# Designing a minibinder against an Aureimonas response regulator

A proline, its rigid ring set in a loop between an arginine and a phenylalanine, marks this site on a response regulator from Aureimonas. Beside it runs a helix bearing both nonpolar and positively charged side chains. An 88-residue minibinder faces this surface with two helices.

Target sequence: MQTCLVIDEFAVVRKVASRILTLSGYNALVADTLEQAIGMIAEAGTVDIVVVSATLPDASVDDAVRRVRQEPGASRAIVLASLVEANLGLMTRAKRAGALGFIYRPFDRESLTGWLRAYAPAEEAKTRELA

Starting binder: SKKKDEEKEEREKLLERFIKAFVENYRLFKEEESSDDSSGDDSDDLKEFLKYIFKMFKYFIKRFNKDEDDEEEVIELIKKILKKLKSQ

Predicted starting complex, target first:
């Protein structure tokens, strides 16, 4: 079971993402600030996927991506940035900071799980299926 | 005009994605029963959802329009979504 952390300033996004991820078989973690997210990564020990809002009020997308990737618990995590719309400047900054790809808000179950499967297929993680 | 056609297609595709996602978001929001058990508390969840929709459409309109009527267009789009939510 993969752990997915979503960092987003909108309460609606956090609630919807938590619901979708749980229904889709993920261990869902949500945070409203970068600082909260970093603490949660440390407590979880390991996260597999981090979705970070490109529009956090207290951090640029490139700082947020870099900071997440510096955490030991997220050192092997796939980091995705979430945006409302394609934005070349934000996307370039996120990519340069180490984001693998992008997710777009608003998302639903079909689109979120589709992007997560494309960027983070579970088949190799599933080879370590320990009951 | 070719650039306008491509931008118009992009705008329509994005708008369809927004509407589909907002409708599903509201259903998930209600299905979880996010503290809307009492008749008065439903207005708080709706208010939070409308704030989110308004912010998202504001980004959408700003990307494709720079006319002074942007807020009126956002309100009209929100009304369309509300109609779809009530008809379901």
């Amino acid at each position: 079971m993969q752990t997915c952390l979503v960092i987003d300033e909108f309460a609606v996004v956090r609630k919807v993402a938590s619901r979708i991820l749980t229904l889709s078989g993920y261990n869902a973690l949500v945070a409203d600030t970068l600082e909260q997210a970093i603490g949660m990564i440390a407590e979880a020990g390991t996260v597999d996927i981090v979705v970070v809002s490109a529009t956090l009020p207290d951090a640029s997308v490139d700082d947020a991506v870099r900071r997440v990737r510096q955490e030991p618990g997220a050192s092997r995590a796939i980091v995705l940035a979430s945006l409302v719309e394609a934005n070349l400047g934000l996307m370039t900054r996120a990519k340069r900071a180490g984001a693998l790809g992008f997710i777009y808000r608003p998302f639903d179950r079909e689109s979120l799980t589709g992007w997560l499967r494309a960027y983070a297929p579970a088949e190799e993680a599933k080879t370590r299926e320990l009951a | 005009s070719k650039k306008k056609d491509e931008e118009k297609e992009e705008r329509e595709k994005l708008l369809e994605r927004f509407i589909k996602a907002f409708v599903e978001n509201y259903r998930l929001f209600k299905e979880e029963e996010s503290s809307d058990d009492s008749s008065g508390d439903d207005s708080d969840d709706l208010k939070e959802f409308l704030k989110y929709i308004f912010k998202m459409f504001k980004y959408f309109i700003k990307r494709f329009n720079k006319d002074e009527d942007d807020e009126e267009e956002v309100i009209e789009l929100i009304k369309k979504i509300l109609k779809k939510l009530k008809s379901q």

Every structure and every shift in binding described here comes from computation, with nothing measured. Each round modifies the best design so far and is compared with it.

## The proline loop and the nonpolar patch beside it

What does histidine in place of the binder's Asn25 do? The variant is expected to be a much weaker binder. Asn25 lies against target Val16 and hydrogen-bonds to the backbone of target Phe107, whereas the histidine version has no reliable modelled placement. The ring may be too bulky to make that bond.

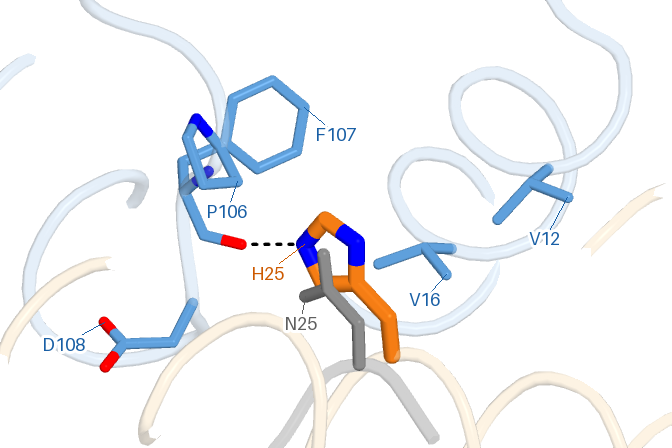
Histidine (orange) in place of binder Asn25 (gray), with target Val16, Pro106 and Phe107 in blue. Here and below, any dashes link polar atoms that lie close in one sampled model; some don't hold up in repeat predictions, and the text doesn't count them.

How does leucine in place of Tyr52, on the second helix, fare? It is expected to give a weaker binder. Tyrosine covers target Phe10, Val12 and Val13, while leucine reaches only Ala11 and Val12. Other contacts shift too, with binder Lys55 leaving target Phe10. A broad aromatic ring probably suits this nonpolar patch better.

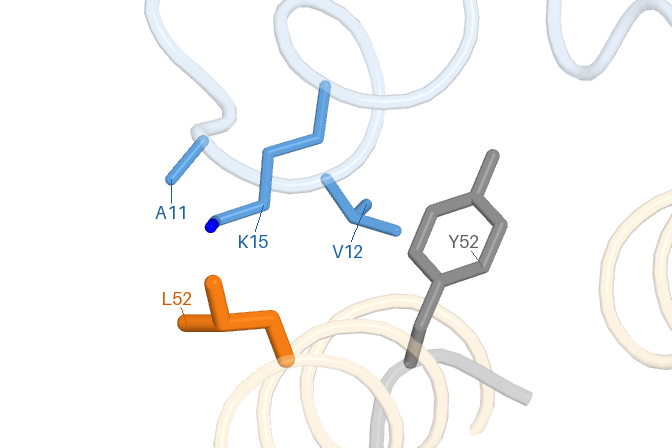
Leucine in place of Tyr52 near target Ala11, Val12 and Lys15, with the old binder laid onto the new pose.

What about methionine in place of Phe18, with arginine in place of Glu48? Expected binding is essentially unchanged, and neither is kept. Methionine retains the phenylalanine's contact with target Pro106 but loses Val84. Position 48 only grazes target Ala11 and Val12 with either charge.

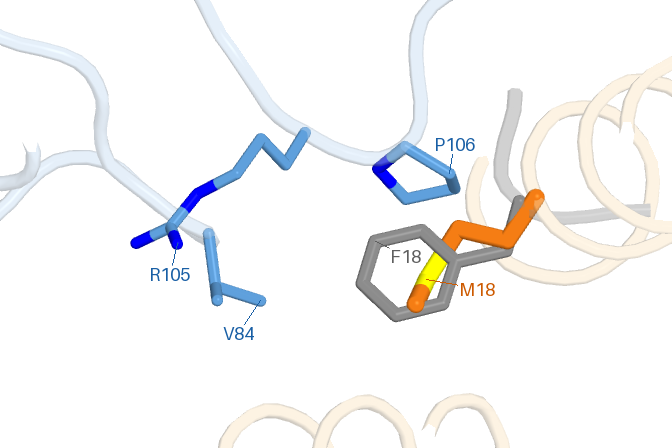
Methionine in place of Phe18, with target Val84, Arg105 and Pro106.

What follows from histidine in place of Glu24 and tyrosine in place of Arg63? A far weaker binder is expected, with no dependable pose. Glu24 had rested against target Asp108, and Arg63 had formed a salt bridge with target Glu85. Losing that charge pair could matter, but the two effects cannot be separated.

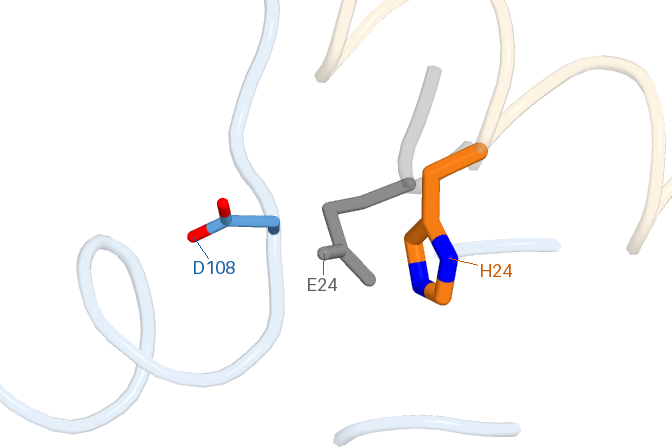
Histidine in place of Glu24, beside target Asp108.

And methionine in place of Phe18, this time with valine in place of Ala21? This is expected to be a stronger binder, and it becomes the best design so far. Alanine touched only target Pro106, while valine also reaches Phe107 and Asp108, although binder Glu24 loses its contact with Asp108. Met18 again keeps Pro106 and loses Val84. Since it brought no gain in its earlier pairing, valine's fuller fit against the loop is the likelier cause.

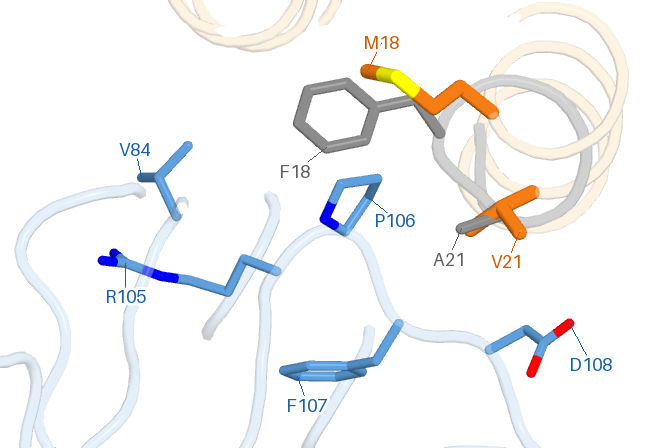
Valine in place of Ala21 and methionine in place of Phe18, with target Val84, Pro106, Phe107 and Asp108.

## Along the target helix and its neighboring loops

How do tryptophan in place of Phe29 and serine in place of Lys55 perform? Together they are expected to make a weaker binder. Position 29 still meets target Val12 and Lys15, and position 55 still meets target Phe10. Binder Glu31, however, loses its salt bridge with target Arg19, perhaps because one substitution nudges the first helix.

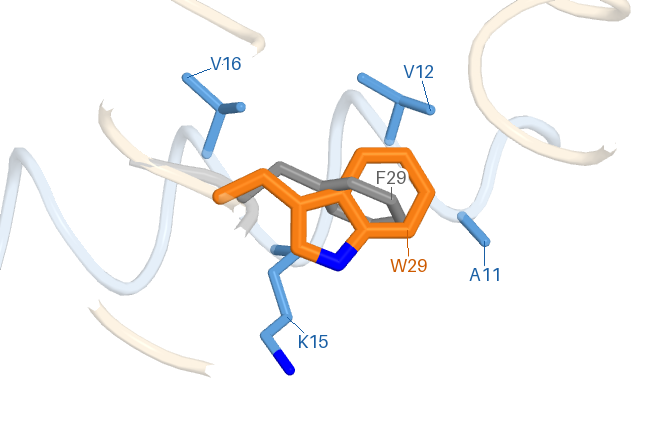
Tryptophan in place of Phe29, with target Val12, Lys15 and Val16.

What happens with leucine in place of Asn25 and isoleucine in place of Leu28? The expectation is a much weaker binder, and its position on the target is uncertain. Leucine's side chain cannot hydrogen-bond to the backbone of target Phe107. Isoleucine, which branches nearer the backbone, may also fit poorly where Leu28 lay against target Arg19 and Ile20.

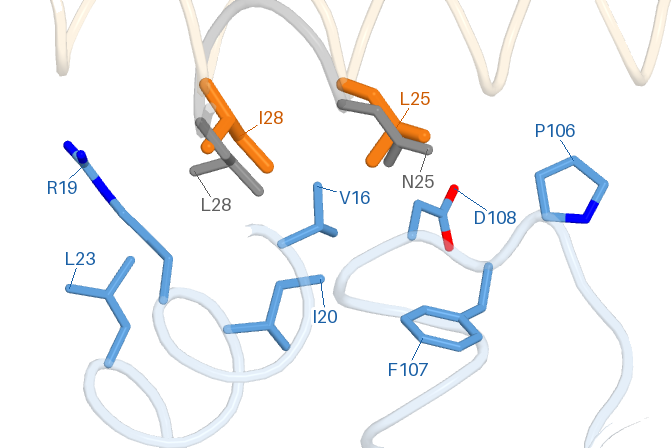
Leucine in place of Asn25 and isoleucine in place of Leu28, with target Val16, Arg19, Ile20 and Phe107.

What of valine in place of Phe22 and glycine in place of Phe29? This variant is expected to be a weaker binder. Valine keeps the contact with target Pro106, but glycine gives up target Val12 and only brushes Lys15. Binder Leu28 also leaves target Ile20. A new hydrogen bond from binder Glu48 to the backbone of target Ala11 apparently cannot compensate. Both substitutions remove bulk, and glycine can destabilize a helix.

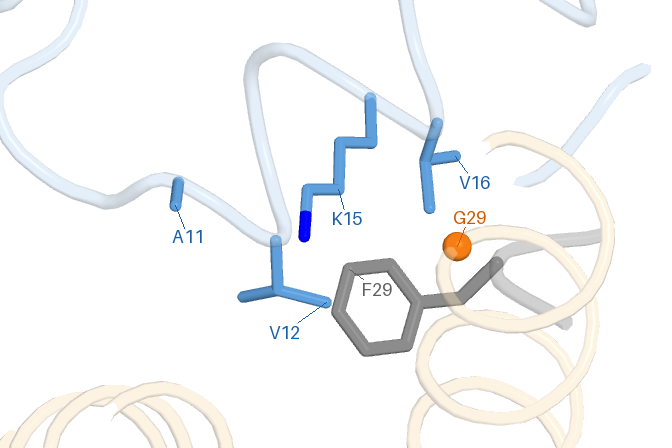
Glycine in place of Phe29, with target Val12, Lys15 and Val16.

Does leucine in place of Met56 matter? Binding is expected to stay about level, so methionine remains. Both touch target Val84, and leucine exchanges Phe10 for Arg105 and Pro106. This spot seems to accept either nonpolar shape.

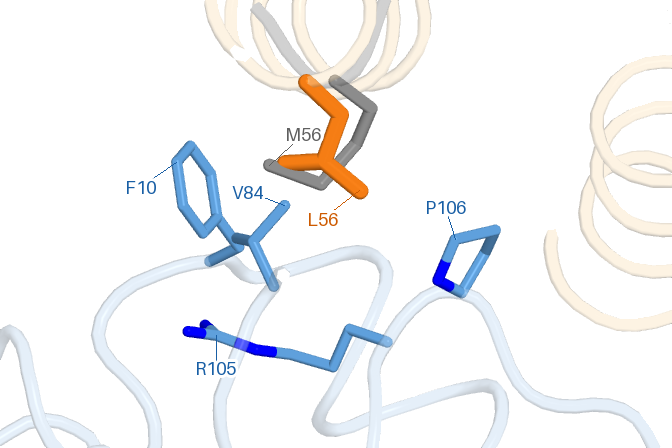
Leucine in place of Met56, with target Phe10, Val84, Arg105 and Pro106.

What comes of lysine in place of Tyr52 and asparagine in place of Arg63? The design is expected to be a far weaker binder, and no trustworthy pose emerges. Lysine brings a charge to the position that covered target Phe10, Val12 and Val13. Asparagine, short and neutral, cannot form the salt bridge with target Glu85. Either change could be responsible.

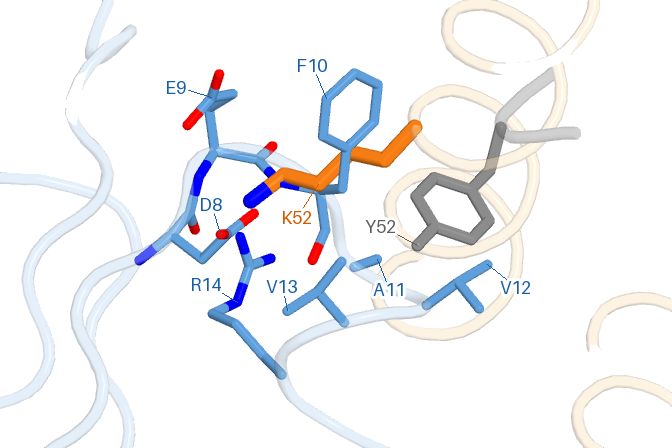
Lysine in place of Tyr52 near target Phe10, Val12 and Val13, with the variant laid onto the earlier design's pose.

How about histidine in place of Val21, with tyrosine in place of Phe49? A much weaker binder is expected here too, with no clear docking position. Histidine may crowd target Pro106, Phe107 and Asp108, where valine fitted. Tyrosine adds a polar hydroxyl to a ring that lay against nonpolar target Val12. The round does not distinguish these explanations.

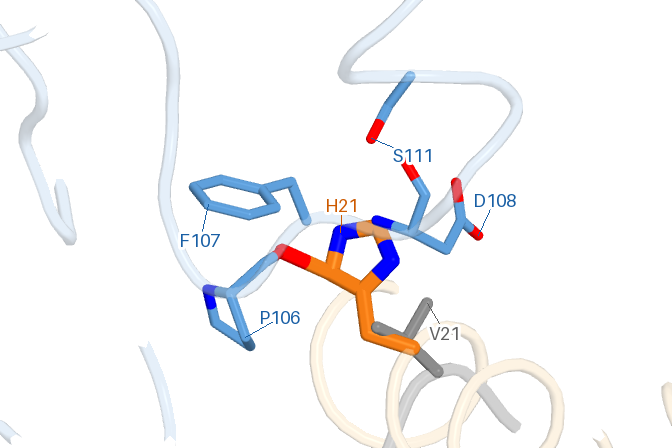
Histidine in place of Val21, with target Pro106, Phe107 and Asp108.

## Around target Lys15, Ser18 and Arg19

What does serine in place of Glu33 bring? It is expected to yield a stronger binder and is carried forward. The glutamate had no lasting target contact, whereas serine hydrogen-bonds to target Lys15. Neighboring binder Glu32 also gains a hydrogen bond to target Ser18. The smaller side chain may help this end of the helix settle against the target.

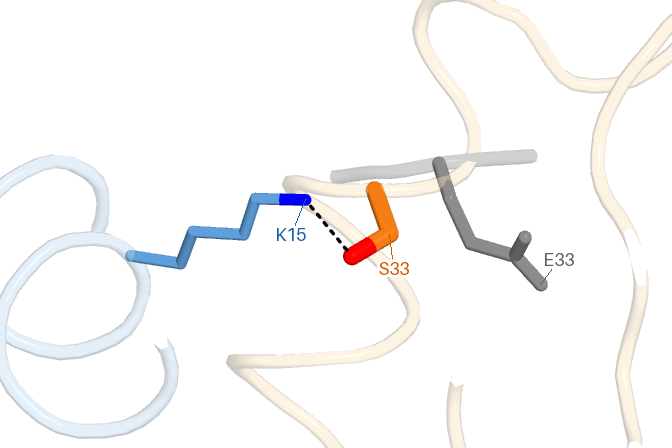
Serine in place of Glu33, beside target Lys15.

What is the effect of serine in place of Asn25 and methionine in place of Glu32? The result is expected to be a much weaker binder. Serine preserves both the contact with target Val16 and the hydrogen bond to the Phe107 backbone. Methionine touches target Arg19 but loses the glutamate's contact with Lys15 and its bond to Ser18. That loss may contribute, though the contacts do not fully explain so large a drop.

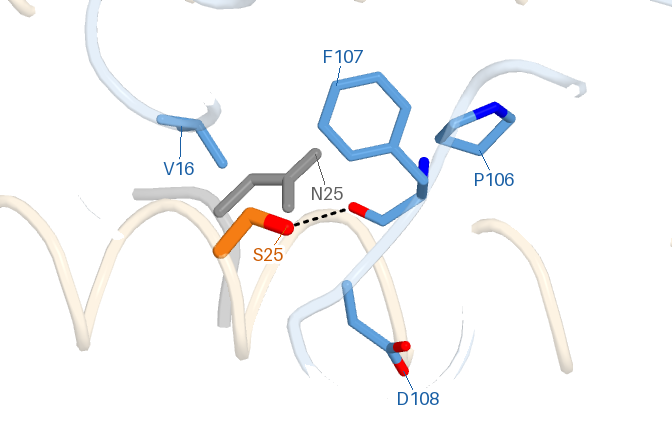
Serine in place of Asn25, with target Val16, Pro106 and Phe107.

And glutamine in place of Glu32, with tyrosine in place of Lys55? The pair is expected to make a stronger binder, now the best design so far. Glutamine lies along target Lys15, Ser18 and Arg19, without the earlier hydrogen bond. Tyrosine meets target Phe10 as lysine did, but offers an aromatic face. Binder Met56 shifts from target Phe10 to Arg105 and Pro106, binder Phe60 reaches target Val84, and binder Ser33 loses its bond to Lys15. Better packing may outweigh the lost bonds, though neither substitution can be credited alone.

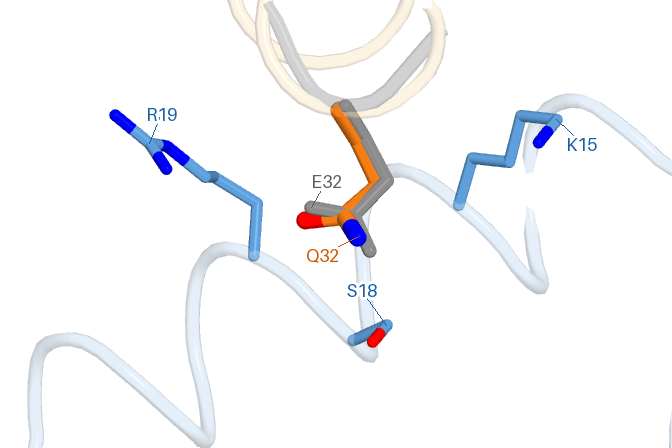
Glutamine in place of Glu32, with target Lys15, Ser18 and Arg19.

Does glutamine in place of Phe29 make a difference? It is expected to be a comparable binder, so phenylalanine stays. Glutamine loses target Val12 but keeps Lys15. That lysine regains its bond with binder Ser33 and switches its salt bridge from binder Asp36 to Asp45, while binder Glu48 meets target Ala11. These adjustments may offset the missing ring.

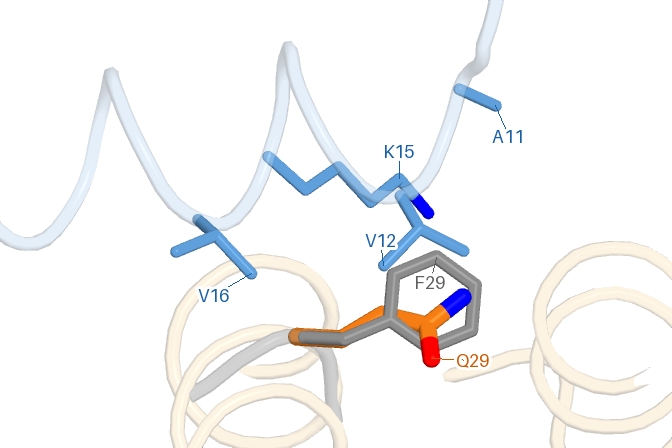
Glutamine in place of Phe29, with target Val12, Lys15 and Val16.

## Facing target Val84 and Glu85

What does phenylalanine in place of Tyr59 change? Expected binding hardly moves, and the substitution is not adopted. The ring keeps target Val84 and also touches Glu85, suggesting that the tyrosine's hydroxyl contributes little.

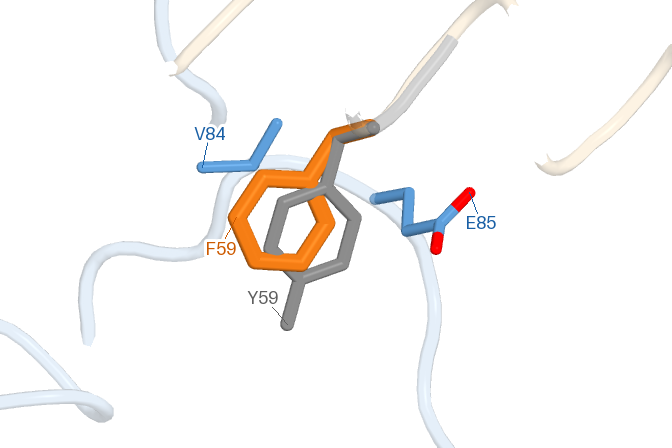
Phenylalanine in place of Tyr59, with target Val84 and Glu85.

What about valine in place of Tyr59, with glycine in place of Asp67? This design is expected to be a stronger binder, and both substitutions stay. Valine touches target Val84 and Glu85, but so did phenylalanine without benefit, so the contacts do not explain the gain. Position 67 sits in a binder loop and makes no persistent target contact before or after. Valine's compactness or glycine's flexibility could be helping.

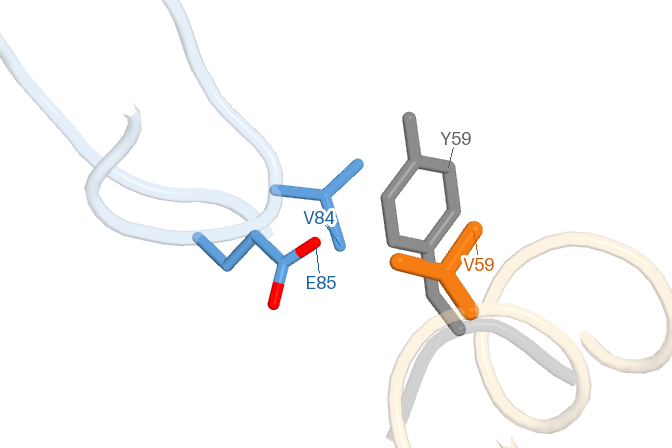
Valine in place of Tyr59, with target Val84 and Glu85.

## The whole interface

That design is the best overall. It carries Met18, Val21, Gln32, Ser33, Tyr55, Val59 and Gly67, has a confidently modelled interface, and is expected to be a much stronger binder than the starting design.

Final binder: SKKKDEEKEEREKLLERMIKVFVENYRLFKEQSSSDDSSGDDSDDLKEFLKYIFYMFKVFIKRFNKGEDDEEEVIELIKKILKKLKSQ

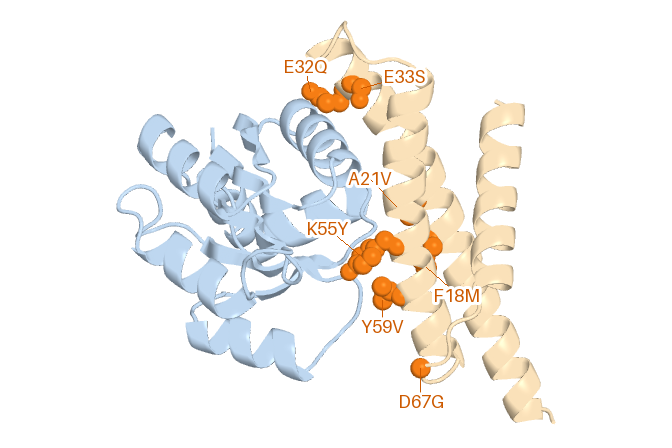
The final complex, with the target pale blue, the binder pale orange and the side chains that differ from the start as orange spheres.

On the binder's first helix, the predictions favor a compact nonpolar residue such as Val21 against target Pro106 and Phe107, with Phe22 also on the proline. They favor keeping Asn25, which bonds to the target's Phe107 backbone, and Leu28 against target Val16, Arg19 and Ile20. Further along, polar side chains suit the target helix: binder Glu31 and Asp36 pair with target Arg19 and Lys15, alongside binder Gln32 and a small Ser33. Position 29 accepts phenylalanine or glutamine.

On the second helix, the predictions favor aromatic binder residues at 49, 52 and 55 over the patch formed by target Phe10, Val12 and Val13. Around target Val84 they favor nonpolar ones: methionine or leucine at 56, valine at 59 and phenylalanine at 60. Binder Arg63 supplies the positive partner for target Glu85.

The predictions argue most directly against histidine at 25 and leucine at 52, each tested alone. With less certainty, because they came in pairs, they also discourage other replacements of Asn25, histidine at 21, glycine or tryptophan at 29, lysine at 52, and giving up Arg63.